Side-chain swaps in a minibinder against a PTS EIIA type-2 domain

The target, a PTS EIIA type-2 domain-containing protein from Acidobacteriota: MKIQTLIKSDHVYLSLQASDRAEALKIVSELTAPAVKLSAEVVEQGLLEREALGSTAIGGGFAIPHCKLRGLNEIAVTLARFRTPVTFGSPEGEGVRFLFVVLSPPDQPALHLQVLSQIARTLKDDVIRHRLLEVEDPVELIEIVKRAADGENL

The starting binder, an 87-residue minibinder: HNNNGDEPFNPESKELHEMAIEATEFLITMHPGARRALEKFLARVKAAENANQLIEVLKELAYFMRFEEEDRQGLEQIVEMLREAMQ

Predicted complex (target, then binder):
Amino acid sequence: MKIQTLIKSDHVYLSLQASDRAEALKIVSELTAPAVKLSAEVVEQGLLEREALGSTAIGGGFAIPHCKLRGLNEIAVTLARFRTPVTFGSPEGEGVRFLFVVLSPPDQPALHLQVLSQIARTLKDDVIRHRLLEVEDPVELIEIVKRAADGENL
Amino acid sequence: HNNNGDEPFNPESKELHEMAIEATEFLITMHPGARRALEKFLARVKAAENANQLIEVLKELAYFMRFEEEDRQGLEQIVEMLREAMQ
């Protein structure tokens, strides 16, 4: 599966504000829950429990919060950018502004890993990271992600 | 007696080989405390020339990741998919 097919324009949020990791995960859970037809509390608990096992920050201002949730039939991806950095597990250095939130059915562990790895690989490129932090148009943002994931810029 | 697992990757098993490479690279990103060991696994995953070699490496990697349940399950499912691709 390619992540390009999972990125949808109505799941992109570019002007969020949170003071810490817990608030950031609560906000994205509230935004994501209607689309996956689960309660925001279920989504939030799943993301917090996974994050407690180890930060999902990958550097450069990005994190990939993720969890497996019963009741999902397909992987859901939400893109969330915050106006100011949020600490995500290391008090010394990981100001995170951009989240790729990944919610997966529990019976697809290989696909879950594949989606996470494709996102992480896409975000290795400094130029791509800079563009994602600065772009104001969500349609343009999606095109940047899709082209980068397609291997033109990888 | 040959089950095709010793043949070079075909298109389906080659796709699974790329998936295994991607998964191992992600493990390096998410487990910095195990970076040196995981980089050695990545080199072995990349060097696998057929499904049988890849399965052996992935089974060892899954054991290495045995306390990381999500990671272990993902690797084990790739092994299952490789076995199915050889049938």

The site centers on a target helix running from Pro109 to Lys124, with Arg50, Thr56, Ile58, His66 and Lys68 nearby. The binder meets it with its first helix (Met19, Glu22, Ala23, Phe26, Thr29, Met30) and its fourth (Glu70, Gln73, Gln77). All structures and effects on binding here come from a prediction model, not from laboratory measurement. Every swap is made in the binder and compared with the current lead, initially the starting sequence.

Swapping Glu49 to Lys leaves predicted binding unchanged. Neither side chain makes steady contact with the target from this loop, which probably explains why reversing the charge matters so little.

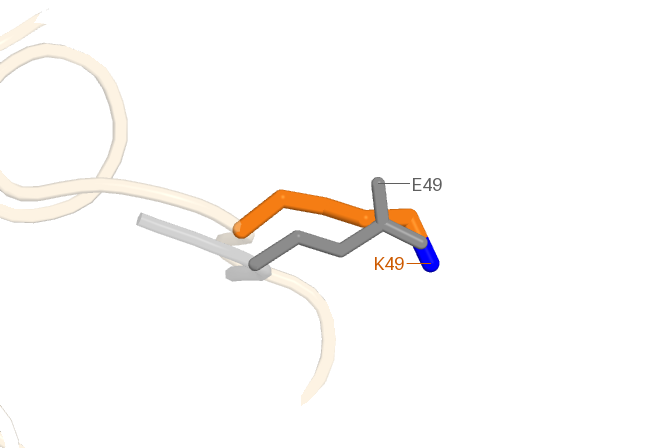
Glu49 to Lys, with the old side chain gray and the new one orange; target residues, blue in close-ups, are too distant to appear. In every panel, a dashed line is a polar contact in that particular model; the text follows the consensus of the predictions, so the two can differ.

Gln77 to Met is strongly disfavored by the calculation. On the fourth helix, glutamine rests against the target's Pro109 and Ala110 and hydrogen bonds to the Ala110 backbone. With methionine, the model cannot place the binder confidently. Methionine is similar in length but lacks the amide, so the lost hydrogen bond is a likely cause.

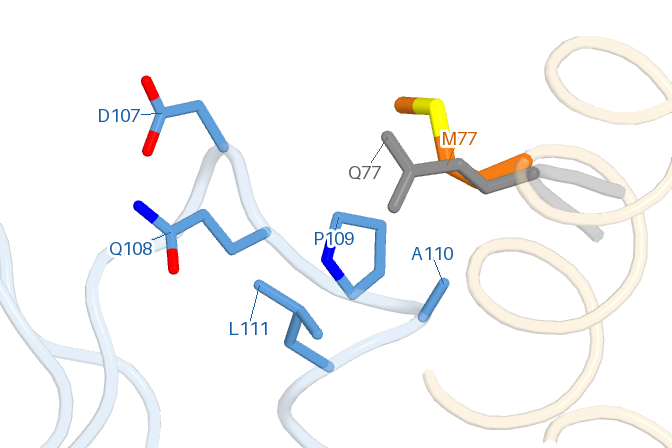
Gln77 to Met beside target residues Gln108, Pro109 and Ala110.

With Ala23 to Met, predicted binding is reduced. Both side chains reach from the first helix to the target's Leu113, so the extra bulk finds no new partner and may crowd a close fit.

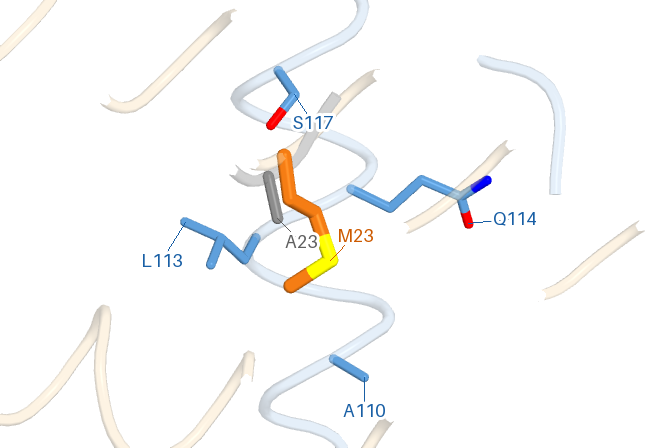
Ala23 to Met near target residues Ala110, Leu113, Gln114 and Ser117.

Leu27 to Phe is predicted to bind better. Leucine, one helical turn beyond position 23, has no steady target contact, whereas the larger ring reaches the target's Leu113 and plausibly buries more of its nonpolar surface. The binder's Glu70 also trades contact with the target's Lys68 for a hydrogen bond to His66. This variant becomes the current lead.

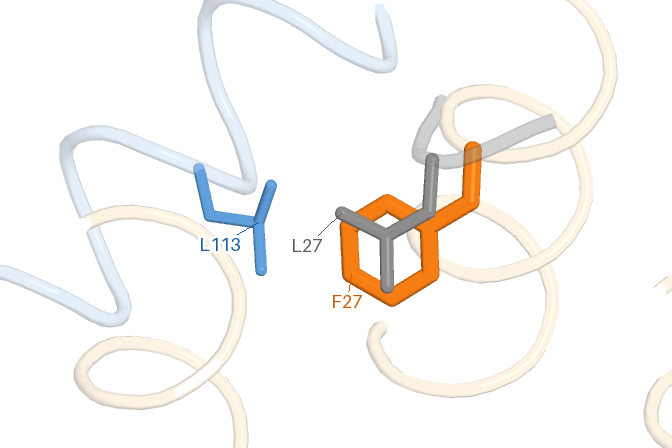
Leu27 to Phe with the target's Leu113.

For Phe26 to Met, the predicted effect is negative. Both residues lie against Leu113, Leu116, Ser117 and Ala120 on the target helix, so the contacts alone don't explain it. A broad, rigid ring may cover this patch better than a flexible chain.

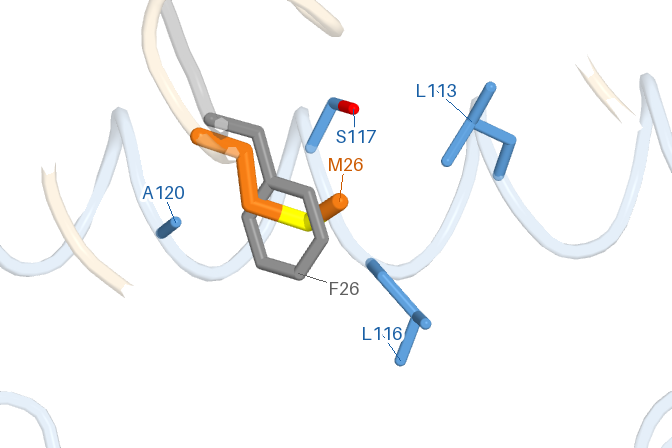
Phe26 to Met against target residues Leu113, Leu116, Ser117 and Ala120.

Gly74 to His is predicted to destabilize the complex severely. Glycine, on the fourth helix, only grazes the target's Pro109, Ala110 and Leu113, and the histidine variant yields no reliable docked structure. The two backbones probably pass too close here to admit a ring.

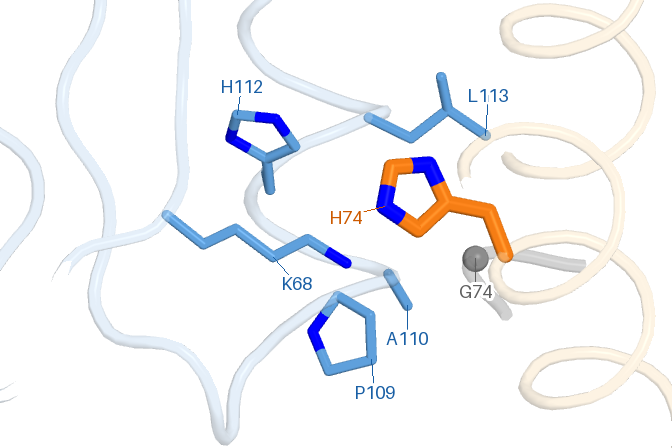
Gly74 to His near target residues Pro109, Ala110, His112 and Leu113.

Ala20 to Ser makes no appreciable difference to the prediction. Although on the first helix, this position has no steady target contact with or without the hydroxyl.

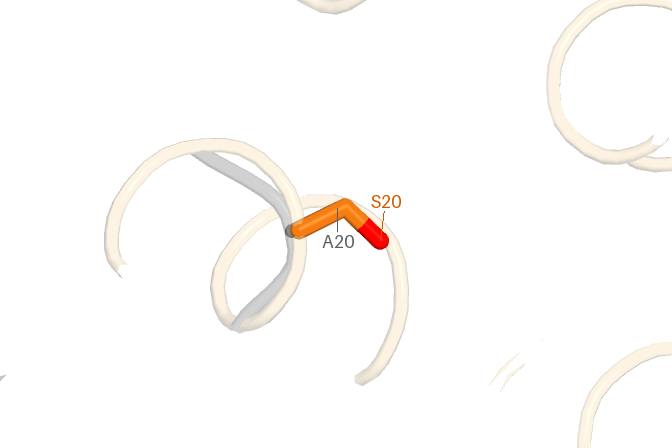
Ala20 to Ser, with no target residue close enough to draw.

After Gln73 to Glu, predicted binding stays about the same. In the current lead, glutamine hydrogen bonds to the target's Lys68 and leans on Pro109. Glutamate keeps the proline contact and forms a salt bridge with the lysine. Such a pair can gain little, since both charges must shed some water to meet.

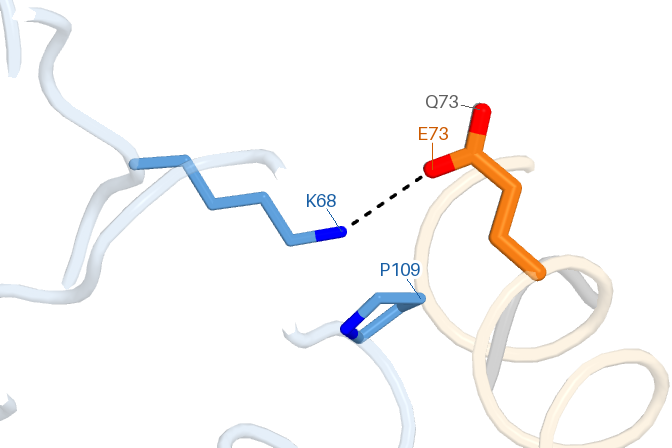
Gln73 to Glu with the target's Lys68 and Pro109.

The calculation is indifferent to Met30 to Lys. Methionine's contact with the target's Thr56 disappears, and the lysine puts a positive charge near the target's Arg50. Elsewhere, the binder's Thr29 loses touch with Ile58 while its Gln77 picks up Gln108. These changes may offset one another, or this edge of the interface may simply be forgiving.

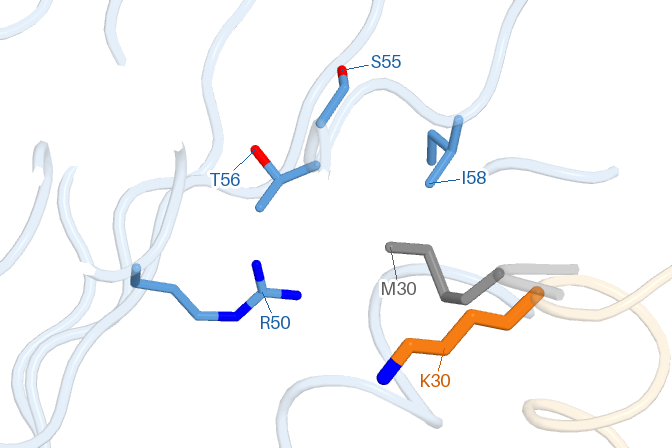
Met30 to Lys near target residues Arg50, Thr56 and Ile58.

The Glu70 to Gln variant is predicted to bind worse. In the current lead, this fourth-helix glutamate forms a salt bridge with the target's Arg50 and a hydrogen bond to His66. Neutral glutamine makes neither and just lies against Lys68, suggesting that those polar links matter in this design.

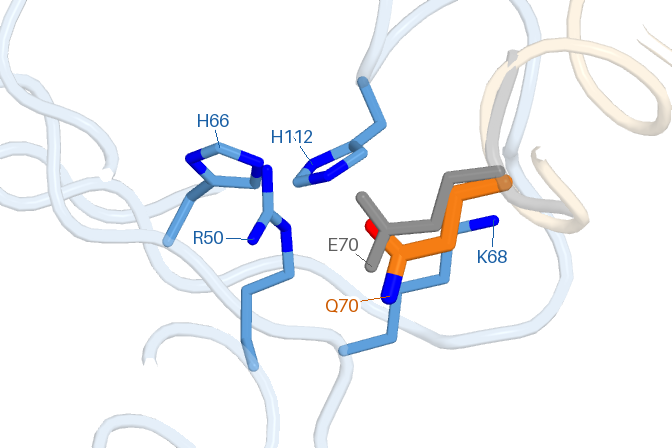
Glu70 to Gln among target residues Arg50, His66, Lys68 and His112.

Changing Phe27 to Glu has a negative predicted effect. The ring's contact with the target's Leu113 dwindles to a glancing touch, and a carboxylate is a poor partner for leucine. The binder's Leu75 now meets Leu113 and its Glu70 meets Lys68, but apparently neither compensates.

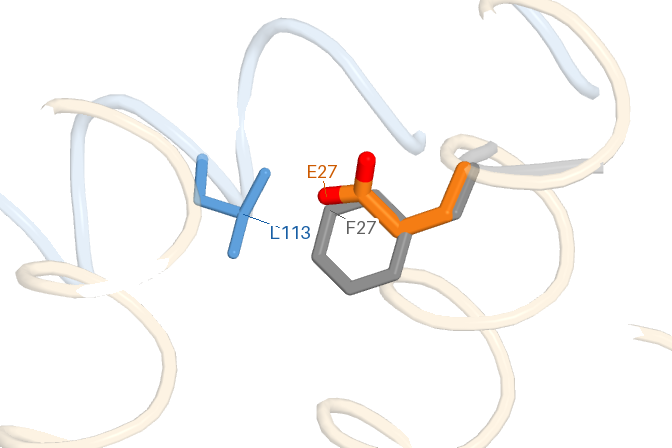
Phe27 to Glu beside the target's Leu113.

Ala23 to Met, now alongside Phe27, reduces predicted binding sharply. Methionine touches the target's Ala110 as well as Leu113, so an added contact need not mean a better fit. The penalty is larger than before, perhaps because Phe27 leaves even less room around Leu113.

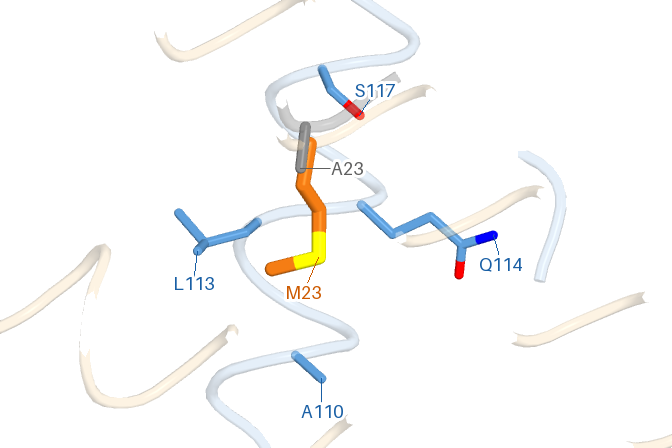
Ala23 to Met in the Phe27 binder, near target residues Ala110, Leu113 and Ser117.

Asp71 to Tyr improves predicted binding. The short aspartate only brushes the target's Leu113, while tyrosine extends from the fourth helix to hydrogen bond with Arg50 and His66. Its long, rigid side chain seems well suited to carrying a hydroxyl to this polar pair. The variant, with both Phe27 and Tyr71, becomes the current lead.

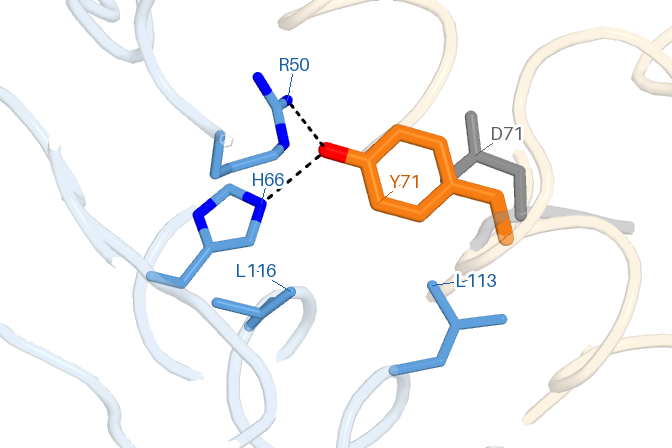
Asp71 to Tyr with target residues Arg50, His66, Leu113 and Leu116.

Glu18 to Asp has a neutral predicted effect. The swap shortens a first-helix side chain and keeps its charge, and neither form engages the target steadily.

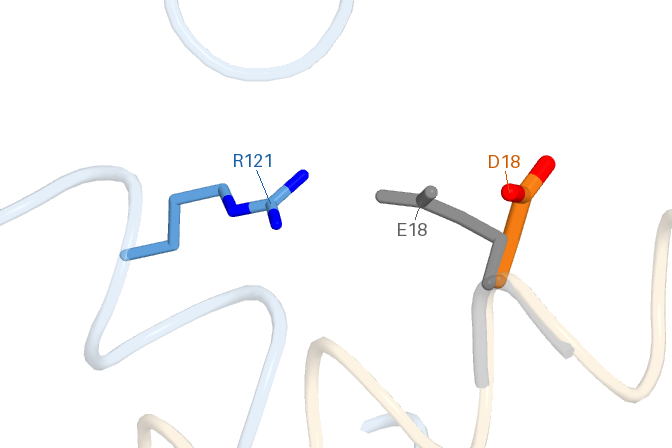
Glu18 to Asp near the target's Arg121.

With Thr29 to Met, predicted binding is essentially unchanged. Methionine keeps threonine's contact with the target's Ile58 and also reaches Ala120 and Lys124. The added contacts may be too exposed to repay the cost of ordering a flexible side chain.

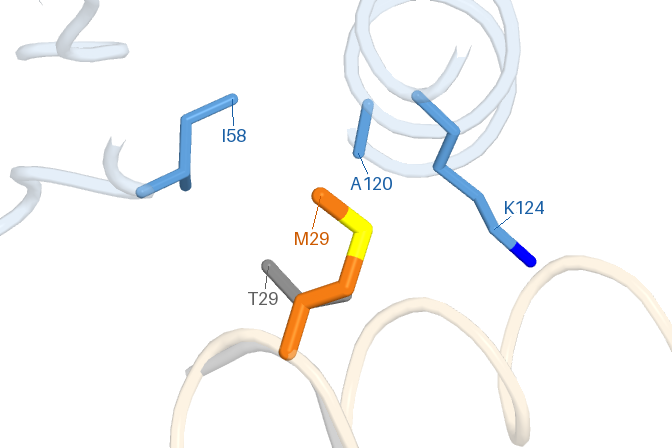
Thr29 to Met with target residues Ile58, Ala120 and Lys124.

Gln73 to Ile is neither favored nor disfavored by the calculation. Isoleucine stays against the target's Pro109 but cannot hydrogen bond to Lys68. Together with the glutamate variant, this suggests the lysine interaction contributes little.

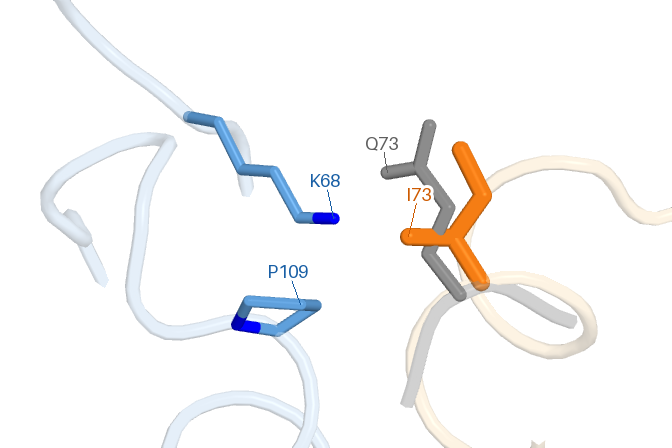
Gln73 to Ile beside the target's Lys68 and Pro109.

Glu70 to Gln, this time next to Tyr71, is predicted to bind about as well as the current lead. The links from position 70 to the target's Arg50 and His66 are lost again, but glutamine now rests against Lys68 and His112 and hydrogen bonds to His112. That new bond, or Tyr71 serving Arg50 and His66, could explain why the earlier penalty is gone.

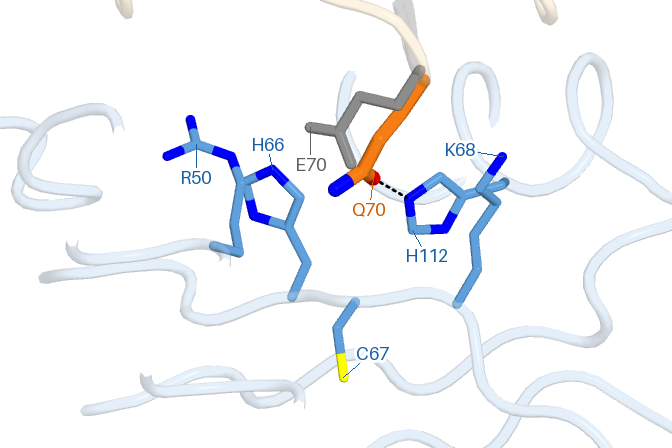
Glu70 to Gln in the Tyr71 binder, with target residues Arg50, His66, Lys68 and His112.

The best design overall carries just Leu27 to Phe and Asp71 to Tyr. It is predicted to bind far better than the starting binder, with a confidently modelled interface.

Its sequence: HNNNGDEPFNPESKELHEMAIEATEFFITMHPGARRALEKFLARVKAAENANQLIEVLKELAYFMRFEEEYRQGLEQIVEMLREAMQ

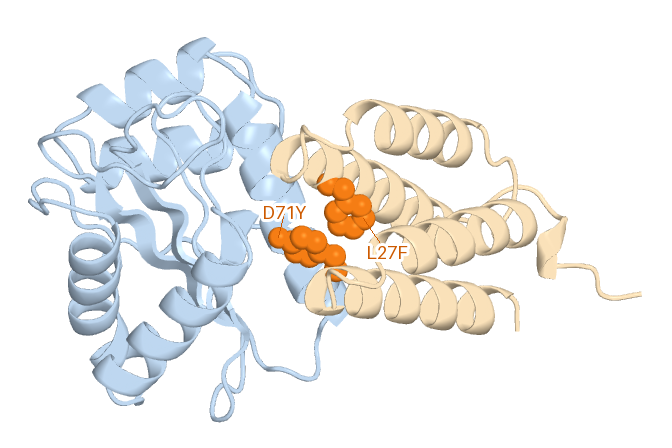
The final complex, with the target pale blue, the binder pale orange, and the binder's Phe27 and Tyr71 side chains as orange spheres.

For this target, the predictions favor a close nonpolar fit around its Leu113. The binder's Phe26 covers the patch from Leu113 to Ala120, and Phe27 and Leu75 also meet Leu113. Aromatic rings are preferred at 26 and 27, where methionine and glutamate, respectively, do worse. Binder positions 23 and 74 appear to need very small residues, so avoid bulk at either.

On the polar side, the predictions favor Gln77 for its hydrogen bond to the target's Ala110 backbone, and Tyr71 for reaching Arg50 and His66. Glu70 engages that same pair, though glutamine is tolerated there once Tyr71 is present. The binder's Met19 against the target's Gln114 and its Glu22 salt bridge to Arg121 persist, but neither is tested by a swap. Positions 29, 30 and 73 touch the target yet accept the swaps tried without predicted gain, as do 18, 20 and 49, which make no steady contact.